The target is a tetratricopeptide repeat protein from Planctomycetota.

Target sequence: MNHGTDARGIENNQKDRTRTNMTTRLEKLNQMLEREPQDAFLNFGVAMELVKAEDYAGAVARFDRLLSIDPDYTAGYHHKALAQLALDRIAEAQATLEAGVEAARRVDNAHALAEMSELLARVRATPR

Starting nanobody, numbered sequentially along the chain: EVQLVESGGGLVQAGGSLRLSCVASGIGSSVNSMAWYRQPPGNERDWVATIINKRIFYADSVKGRFTVSRDNAKNTLYLQMNSLEPEDTATYYCWDLWNKIWGQGTLVTVSS

Predicted structure:
Amino acid sequence: MNHGTDARGIENNQKDRTRTNMTTRLEKLNQMLEREPQDAFLNFGVAMELVKAEDYAGAVARFDRLLSIDPDYTAGYHHKALAQLALDRIAEAQATLEAGVEAARRVDNAHALAEMSELLARVRATPR
Amino acid sequence: EVQLVESGGGLVQAGGSLRLSCVASGIGSSVNSMAWYRQPPGNERDWVATIINKRIFYADSVKGRFTVSRDNAKNTLYLQMNSLEPEDTATYYCWDLWNKIWGQGTLVTVSS
Repeated sequence: MNHGTDARGIENNQKDRTRTNMTTRLEKLNQMLEREPQDAFLNFGVAMELVKAEDYAGAVARFDRLLSIDPDYTAGYHHKALAQLALDRIAEAQATLEAGVEAARRVDNAHALAEMSELLARVRATPR
Repeated sequence: EVQLVESGGGLVQAGGSLRLSCVASGIGSSVNSMAWYRQPPGNERDWVATIINKRIFYADSVKGRFTVSRDNAKNTLYLQMNSLEPEDTATYYCWDLWNKIWGQGTLVTVSS
């Protein structure tokens, strides 16, 4: 678990301009990934920065990379499905959640199983 | 880092209305992907509603009576509850789907 480190205190109070010329959290994560491109947690972190920027399509692509590295990373399926739902890609989100339920069963993660099963039920009830 | 604070609960007579608020704060917080849950006395938490960007899902028991909305400028999620019934009595929680954070809850008591 890398401590996400010290982006603290720079945002809202700096008003806007100074952050364009500084190393961003995303740039730091990408620099770490150059050394450890197969690190699941770093890839998850990049995906989450893309979510914060509302780049949901980019986040889906990064979650796909994460899941290719670690197909048992249950949070990856859940968050990928959330990003797909944010893009109104209902059928894709359903398929992602079905795979995630299978992954949660493989690793015996009852919390992830329950969480994704609940979301899957809601998605299945949605008109396509 | 992300914090959620619910408010607006209270005692209301059956048939009445309440509006709950959930204010999100902290770096990276938003109300774009959120849920409402409730925990009746002595029972487990039940799902009420979920909003993901523009899509909103409701539990069957609250459809037509409860409405979720948000004000992004105030980083606030709302739950408008109309036609309240004694069975709606519960502590209501908001939940951040991305950060997996609960709020502290706000108690709603519906008297007959």

All structures and binding outcomes here are computed predictions, untested by experiment.

## Step 1: R55K

The first swap was R55K, in the binder's CDR2. The arginine formed a salt bridge with target D88 and lay against target I90 and T126.

Predicted affinity decreased, and the starting design remained the current lead. The variant could not be placed reliably on the target. Lysine kept the charge, so charge alone was probably insufficient here, and arginine's broad, flat end may also have mattered.

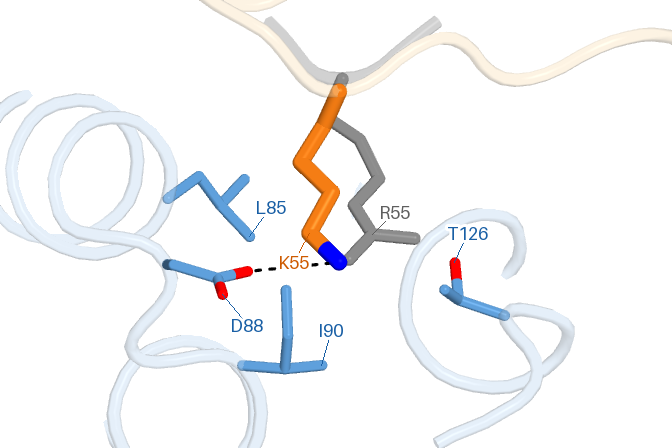
R55K beside target L85, D88, I90 and T126, with the old side chain gray, the new one orange and target residues blue. Only one of the repeated predictions is pictured each time, with dashes for its possible hydrogen bonds; the text counts only contacts that most of the models share.

## Step 2: N53E

N53E replaced a CDR2 asparagine that rested on target A86 and hydrogen-bonded to its backbone.

The variant underperformed badly in silico and was dropped. No dependable binding mode emerged. Glutamate's side chain cannot donate a hydrogen bond to a backbone carbonyl, and its negative charge may have been unwelcome near target D88.

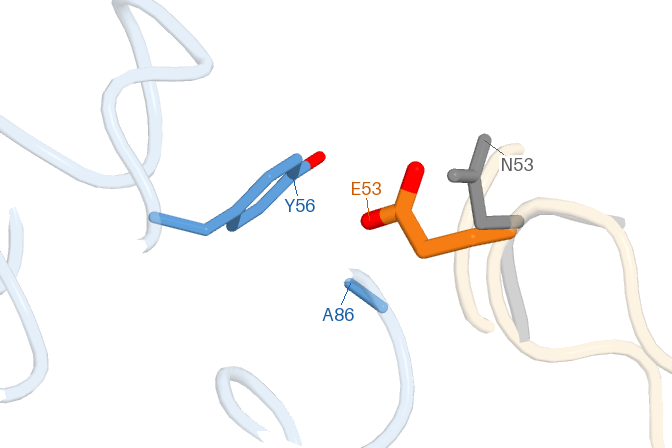
N53E overlaid on the earlier pose, near target Y56 and A86.

## Step 3: I52Y

Binder I52, also in CDR2, sat against target L85 and A86. This step tested I52Y.

Predicted affinity fell sharply, leaving the starting design ahead. The complex was too uncertain for contacts to be assigned. A plausible explanation is that a rigid ring with a polar tip did not fit where the compact isoleucine met the target helix.

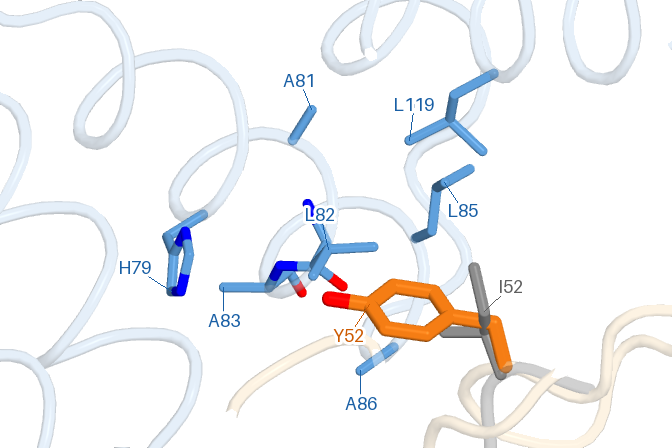
I52Y overlaid on the earlier pose, with target L82, L85, A86 and L119.

## Step 4: R55Y

R55Y put an aromatic ring in place of the binder arginine that paired with target D88 and touched I90 and T126.

Predicted affinity increased greatly, and this design became the current lead. Y55 kept the contacts with target I90 and T126, added L85 and hydrogen-bonded to D88. Binder K54 now supplied a salt bridge to D88, while binder I52 traded target A86 for L82. Tyrosine probably suited this mixed surface because its ring could cover nonpolar side chains while its hydroxyl met the aspartate.

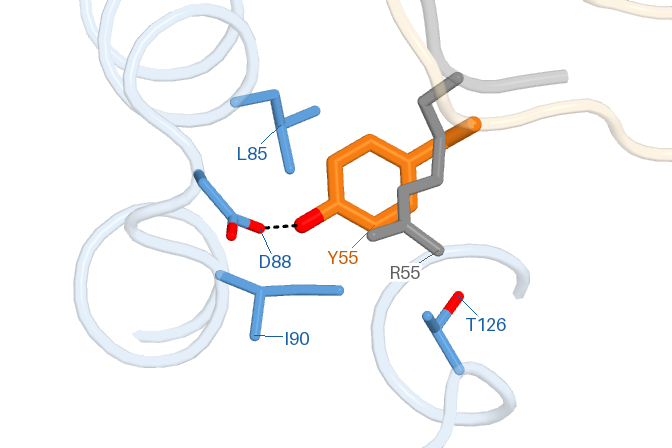
R55Y with target L85, D88, I90 and T126.

## Step 5: G28D, I52F and Y55T

Three swaps came together: G28D in CDR1, with I52F and Y55T in CDR2. Binder G28 had grazed target K52, and I52 had lain against target L82 and L85. Y55 had covered target L85, I90 and T126 and bonded to D88.

The combination fell far short of the current lead in silico and was set aside. Its position on the target was unresolved. Crowding at binder position 52 and loss of the ring at 55 were both plausible causes, but no swap could be singled out.

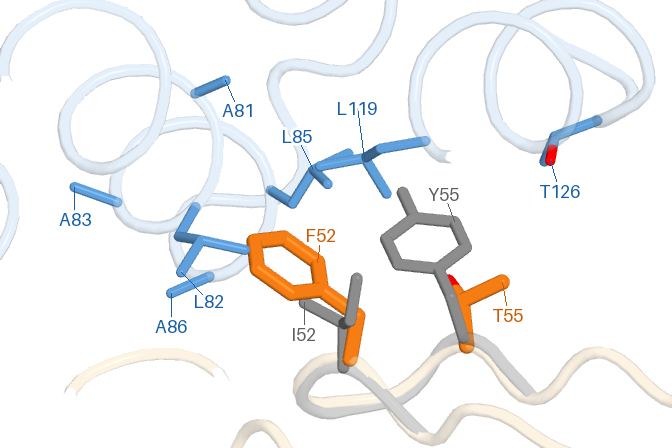
I52F and Y55T overlaid on the earlier pose, near target L82, L85, A86 and T126.

## Step 6: L97F

In the binder's CDR3, L97F enlarged a leucine that leaned on target L82.

A steep decrease in predicted affinity followed, so leucine stayed. The model found no trustworthy arrangement for the pair. Both residues are hydrophobic, which suggests that shape mattered and that the flat ring could not reproduce the fit between two leucines.

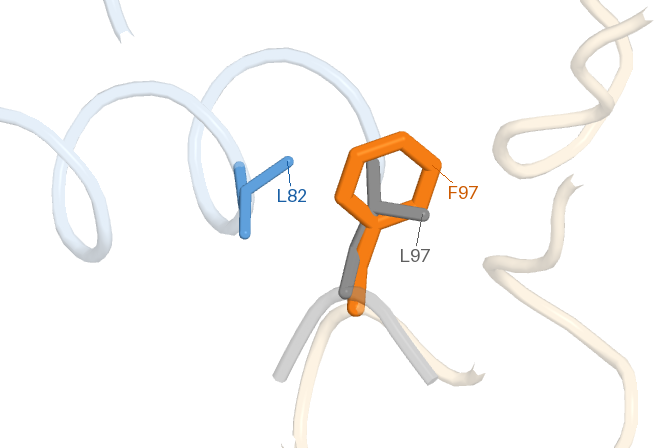
L97F next to target L82.

## Step 7: W98F

W98F reduced the size of a CDR3 side chain that contacted target M48, V51, H79, L82 and A83. Its backbone also hydrogen-bonded to H79.

Predicted affinity was essentially unchanged, and the current lead kept its tryptophan. In a shifted pose, F98 lost target M48 and gained Y56 while retaining the other contacts. Binder N53 bonded to the backbone of target L85, and binder Y55 settled against D88. A single nonpolar ring was apparently enough for this patch.

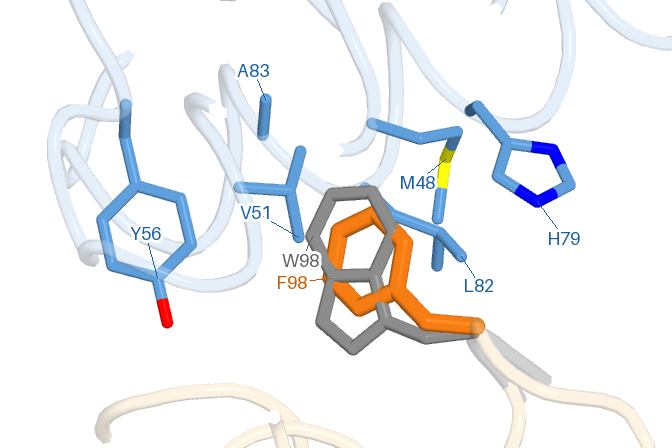
W98F among target M48, V51, Y56, H79, L82 and A83.

## Step 8: F57Q, W98Q and K100T

This step combined F57Q in CDR2 with W98Q and K100T in CDR3. Binder F57 had rested on target R122, W98 had occupied the patch around target H79 and L82, and K100 had formed a salt bridge with target E115.

In silico, the variant underperformed by a wide margin and was discarded. It had no well-defined pose. Removing two aromatic rings and a charge pair probably stripped away too much of the interface, though the individual costs were unknown.

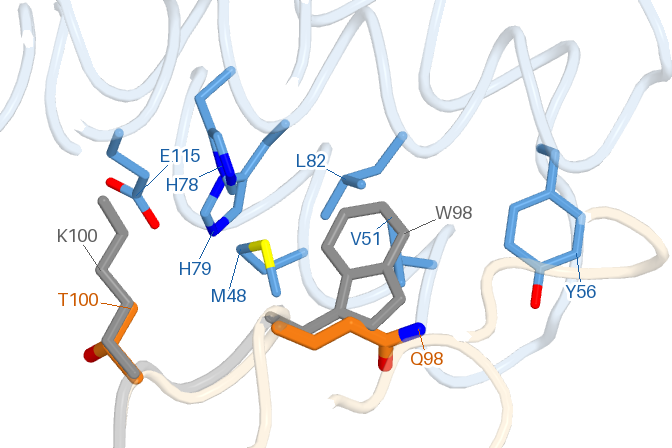
W98Q and K100T overlaid on the earlier pose, with target M48, V51, H79, L82 and E115.

## Step 9: I52W

I52W introduced the largest amino acid where the binder's isoleucine met target L82 and L85.

Predicted affinity dropped steeply, and the current lead was retained. No credible complex was obtained. Tryptophan offers ample hydrophobic surface, so the likelier problem was a lack of room against the helix.

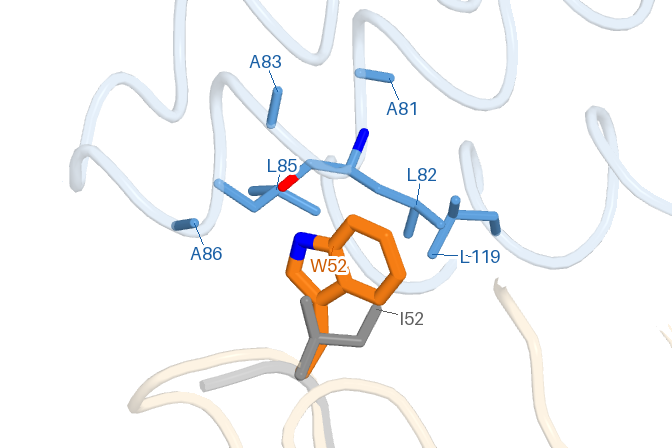
I52W overlaid on the earlier pose, near target L82, L85, A86 and L119.

## Step 10: I52Y

I52Y was tried again, now in the binder carrying Y55, where I52 touched target L82 and L85.

This version also underperformed heavily in silico and was not kept. Its placement was again uncertain. Every design with an aromatic residue at binder position 52 had fared poorly, consistent with a tight space suited to a smaller aliphatic side chain.

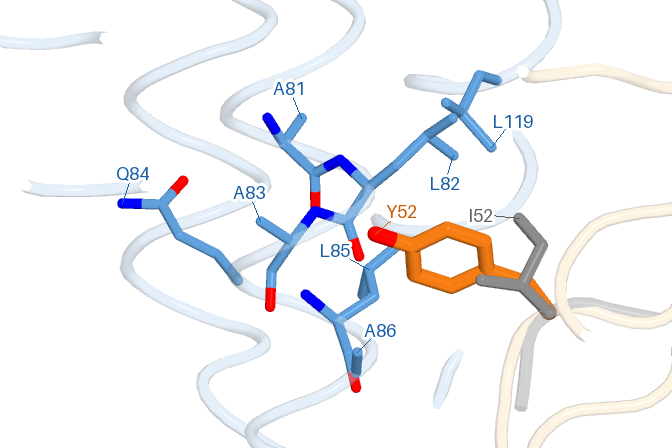
I52Y overlaid on the earlier pose, beside target L82, A83, L85 and A86.

## Step 11: I27K, N53K and Y55N

I27K in CDR1 accompanied N53K and Y55N in CDR2. Binder I27 had brushed target T18, N53 had rested on target A86, and Y55 had spanned target L85, I90 and T126 while bonding to D88.

The result was a large decrease in predicted affinity, and none of the swaps was kept. K27 lay near the like-charged target R25, and K53 still touched A86. N55 hydrogen-bonded to target D88 and the L85 backbone but lacked the ring's packing. Elsewhere, binder T50 bonded to target R122 and F57 reached T126, while binder I52 lost L82 and W98 lost its bond to H79. Repulsion and lost packing may together have outweighed the new contacts.

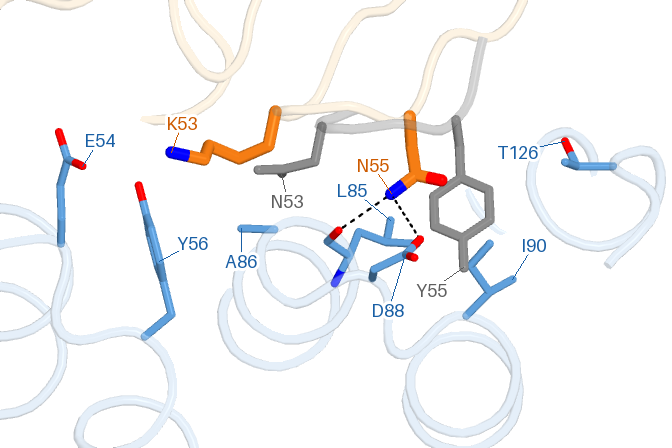
Y55N and N53K with target L85, A86, D88, I90 and T126.

## Step 12: S30N, W98F and K100Q

S30N in CDR1 was joined by W98F and K100Q in CDR3. Binder S30 had no consistent partner, W98 filled the patch around target H79 and L82, and K100 paired with target E115.

This design outperformed the current lead in silico and replaced it, carrying all three swaps forward. N30 lightly touched target E54 and Y56. F98 kept all of tryptophan's contacts and added target Y56, Q100 hydrogen-bonded to E115, and binder Y55 gained packing against D88. Since W98F alone had been neutral, the gain probably involved the other swaps or their combination with it.

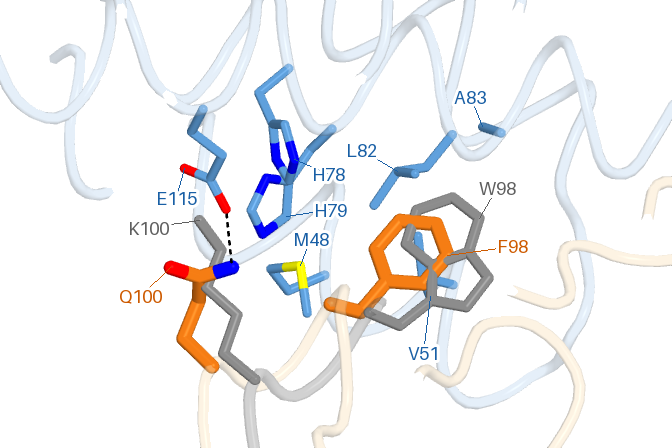
W98F and K100Q with target M48, V51, H79, L82, A83 and E115.

## Step 13: F98Y

F98Y added a hydroxyl to the binder ring that contacted target M48, V51, Y56, H79, L82 and A83.

Predicted affinity decreased markedly, so phenylalanine stayed. The variant could not be positioned with confidence. Because the larger tryptophan had been tolerated, overall size was an unlikely cause. The hydroxyl may have pointed into a spot with no room or hydrogen-bond partner for it.

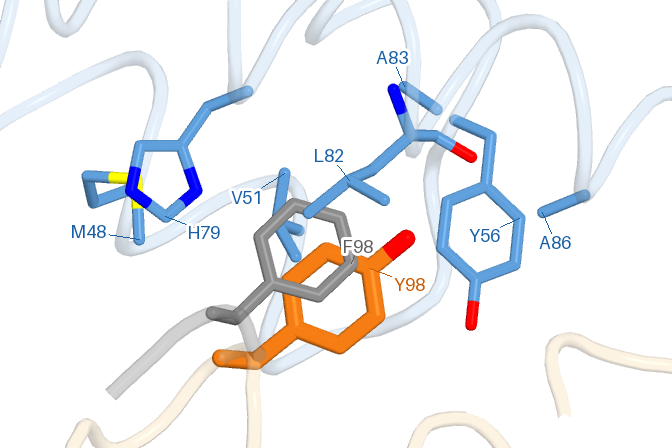
F98Y among target M48, V51, Y56, H79, L82 and A83.

## Step 14: I27M

Binder I27 made only glancing contact with target T18 and N21. I27M gave this CDR1 position a longer, more flexible side chain.

The swap underperformed severely in silico and was left behind. M27 actually packed more fully against both target residues, so the contacts did not explain the result.

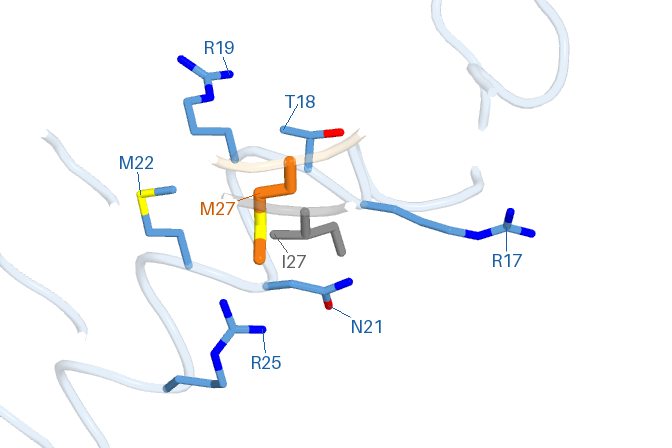
I27M near target T18, N21, M22 and R25.

## Step 15: G28K

G28K placed a long, charged side chain in CDR1, where the glycine had skimmed target T18 and K52.

Predicted affinity went down, and the current lead stood. K28 found no lasting partner, and the pose shifted. Binder N30 gained a hydrogen bond to target E54, W47 reached E118 and I52 reached A86. However, binder N32 lost its bond to target Y56, and binder K54 and L97 lost their packing on D88 and L82, respectively. Replacing glycine may have altered the loop enough to disturb distant contacts.

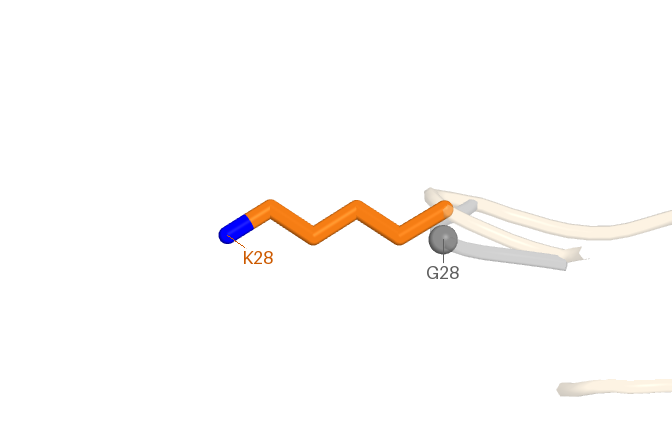
G28K with the old binder overlaid on the new pose and no target residue close enough to be drawn.

## Step 16: F98L

F98L substituted an aliphatic side chain for the binder ring lying among target M48, V51, Y56, H79, L82 and A83.

The decrease in predicted affinity was large, and the swap was rejected. No reliable pose was found. Leucine was nonpolar but probably lacked the broad face with which phenylalanine and tryptophan spanned this patch.

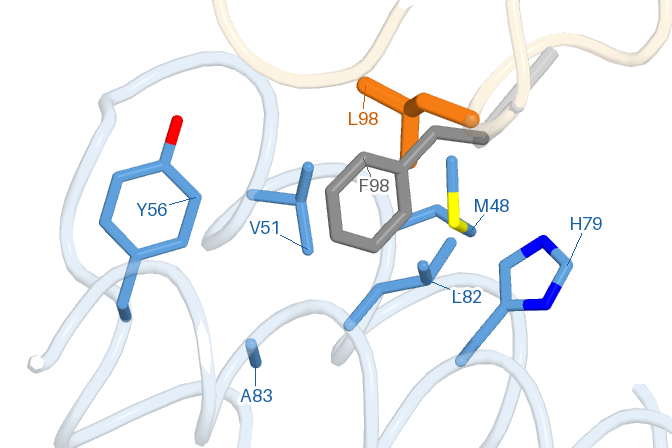
F98L overlaid on the earlier pose, with target M48, V51, Y56, H79, L82 and A83.

## Step 17: F57Y

The binder's CDR2 phenylalanine F57 lay against target R122. F57Y kept the ring and added a hydroxyl.

The variant greatly underperformed the current lead in silico and was not adopted. Its binding mode was uncertain. Tyrosine often packs well against arginine, and the known contacts offered no clear reason for the loss.

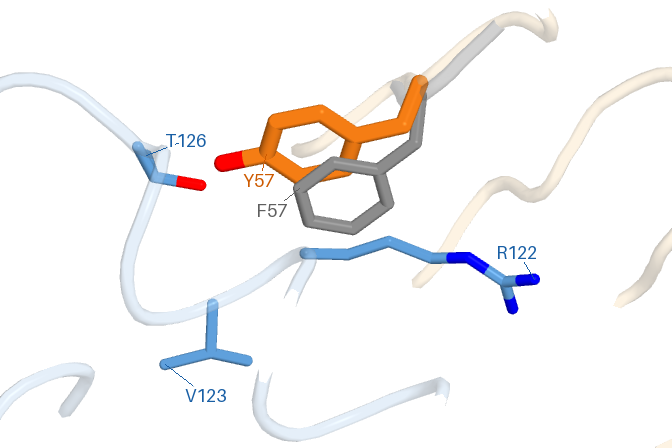
F57Y overlaid on the earlier pose, near target R122, V123 and T126.

## Step 18: N99M

N99M changed a CDR3 asparagine that had only slight contact with target M48.

Predicted affinity increased, making this design the current lead. M99 packed against target K52. Lysine has a long hydrocarbon stem beneath its charged tip, and methionine probably made better use of that surface than the short, polar asparagine could.

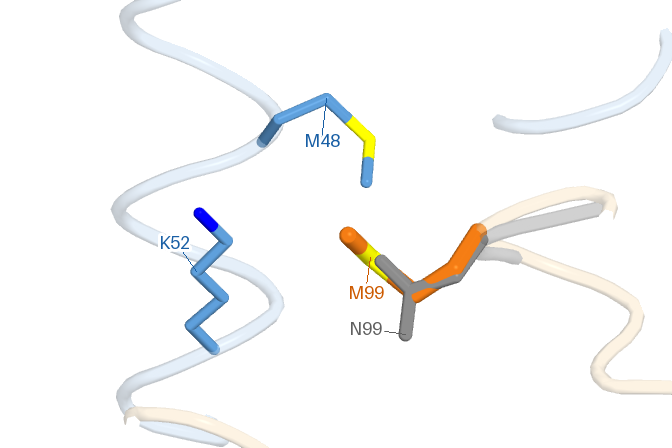
N99M with target M48 and K52.

## The final design

The design from step 18 was the best overall, carrying S30N, R55Y, W98F, N99M and K100Q. It had a confidently modelled interface and far outperformed the starting nanobody in silico.

Final sequence: EVQLVESGGGLVQAGGSLRLSCVASGIGSNVNSMAWYRQPPGNERDWVATIINKYIFYADSVKGRFTVSRDNAKNTLYLQMNSLEPEDTATYYCWDLFMQIWGQGTLVTVSS

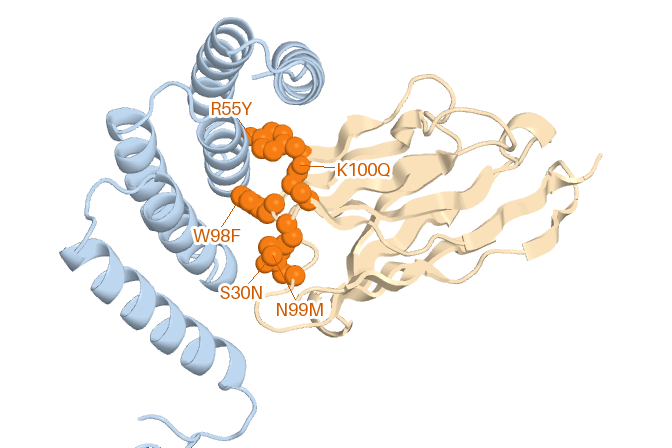
The whole final complex, with the target pale blue, the binder pale orange and side chains that differ from the start as orange spheres.

## What this target wants

The predictions favored close, largely nonpolar packing on the target helix bearing H79, L82, A83, L85 and A86. On the binder, that meant isoleucine at 52, leucine at 97, and phenylalanine or tryptophan at 98, whose ring also reached target V51. Tyrosine at binder position 55 gave the largest predicted gain from a single swap, covering target L85, I90 and T126 while bonding to D88.

Around this core, the favored binder had N53 bonded to the backbone of target A86, K54 paired with D88, W47 and F57 against R122, and M99 against K52. At binder position 100, neutral glutamine could serve as the partner for target E115.

The predictions argued against aromatic rings at binder positions 52 and 97, tyrosine at 57 or 98, leucine at 98, glutamate at 53, methionine at 27, and lysine at 28 or 55. Even chemically conservative swaps often lowered predicted affinity, suggesting that this surface rewards exact shape as much as the general class of side chain.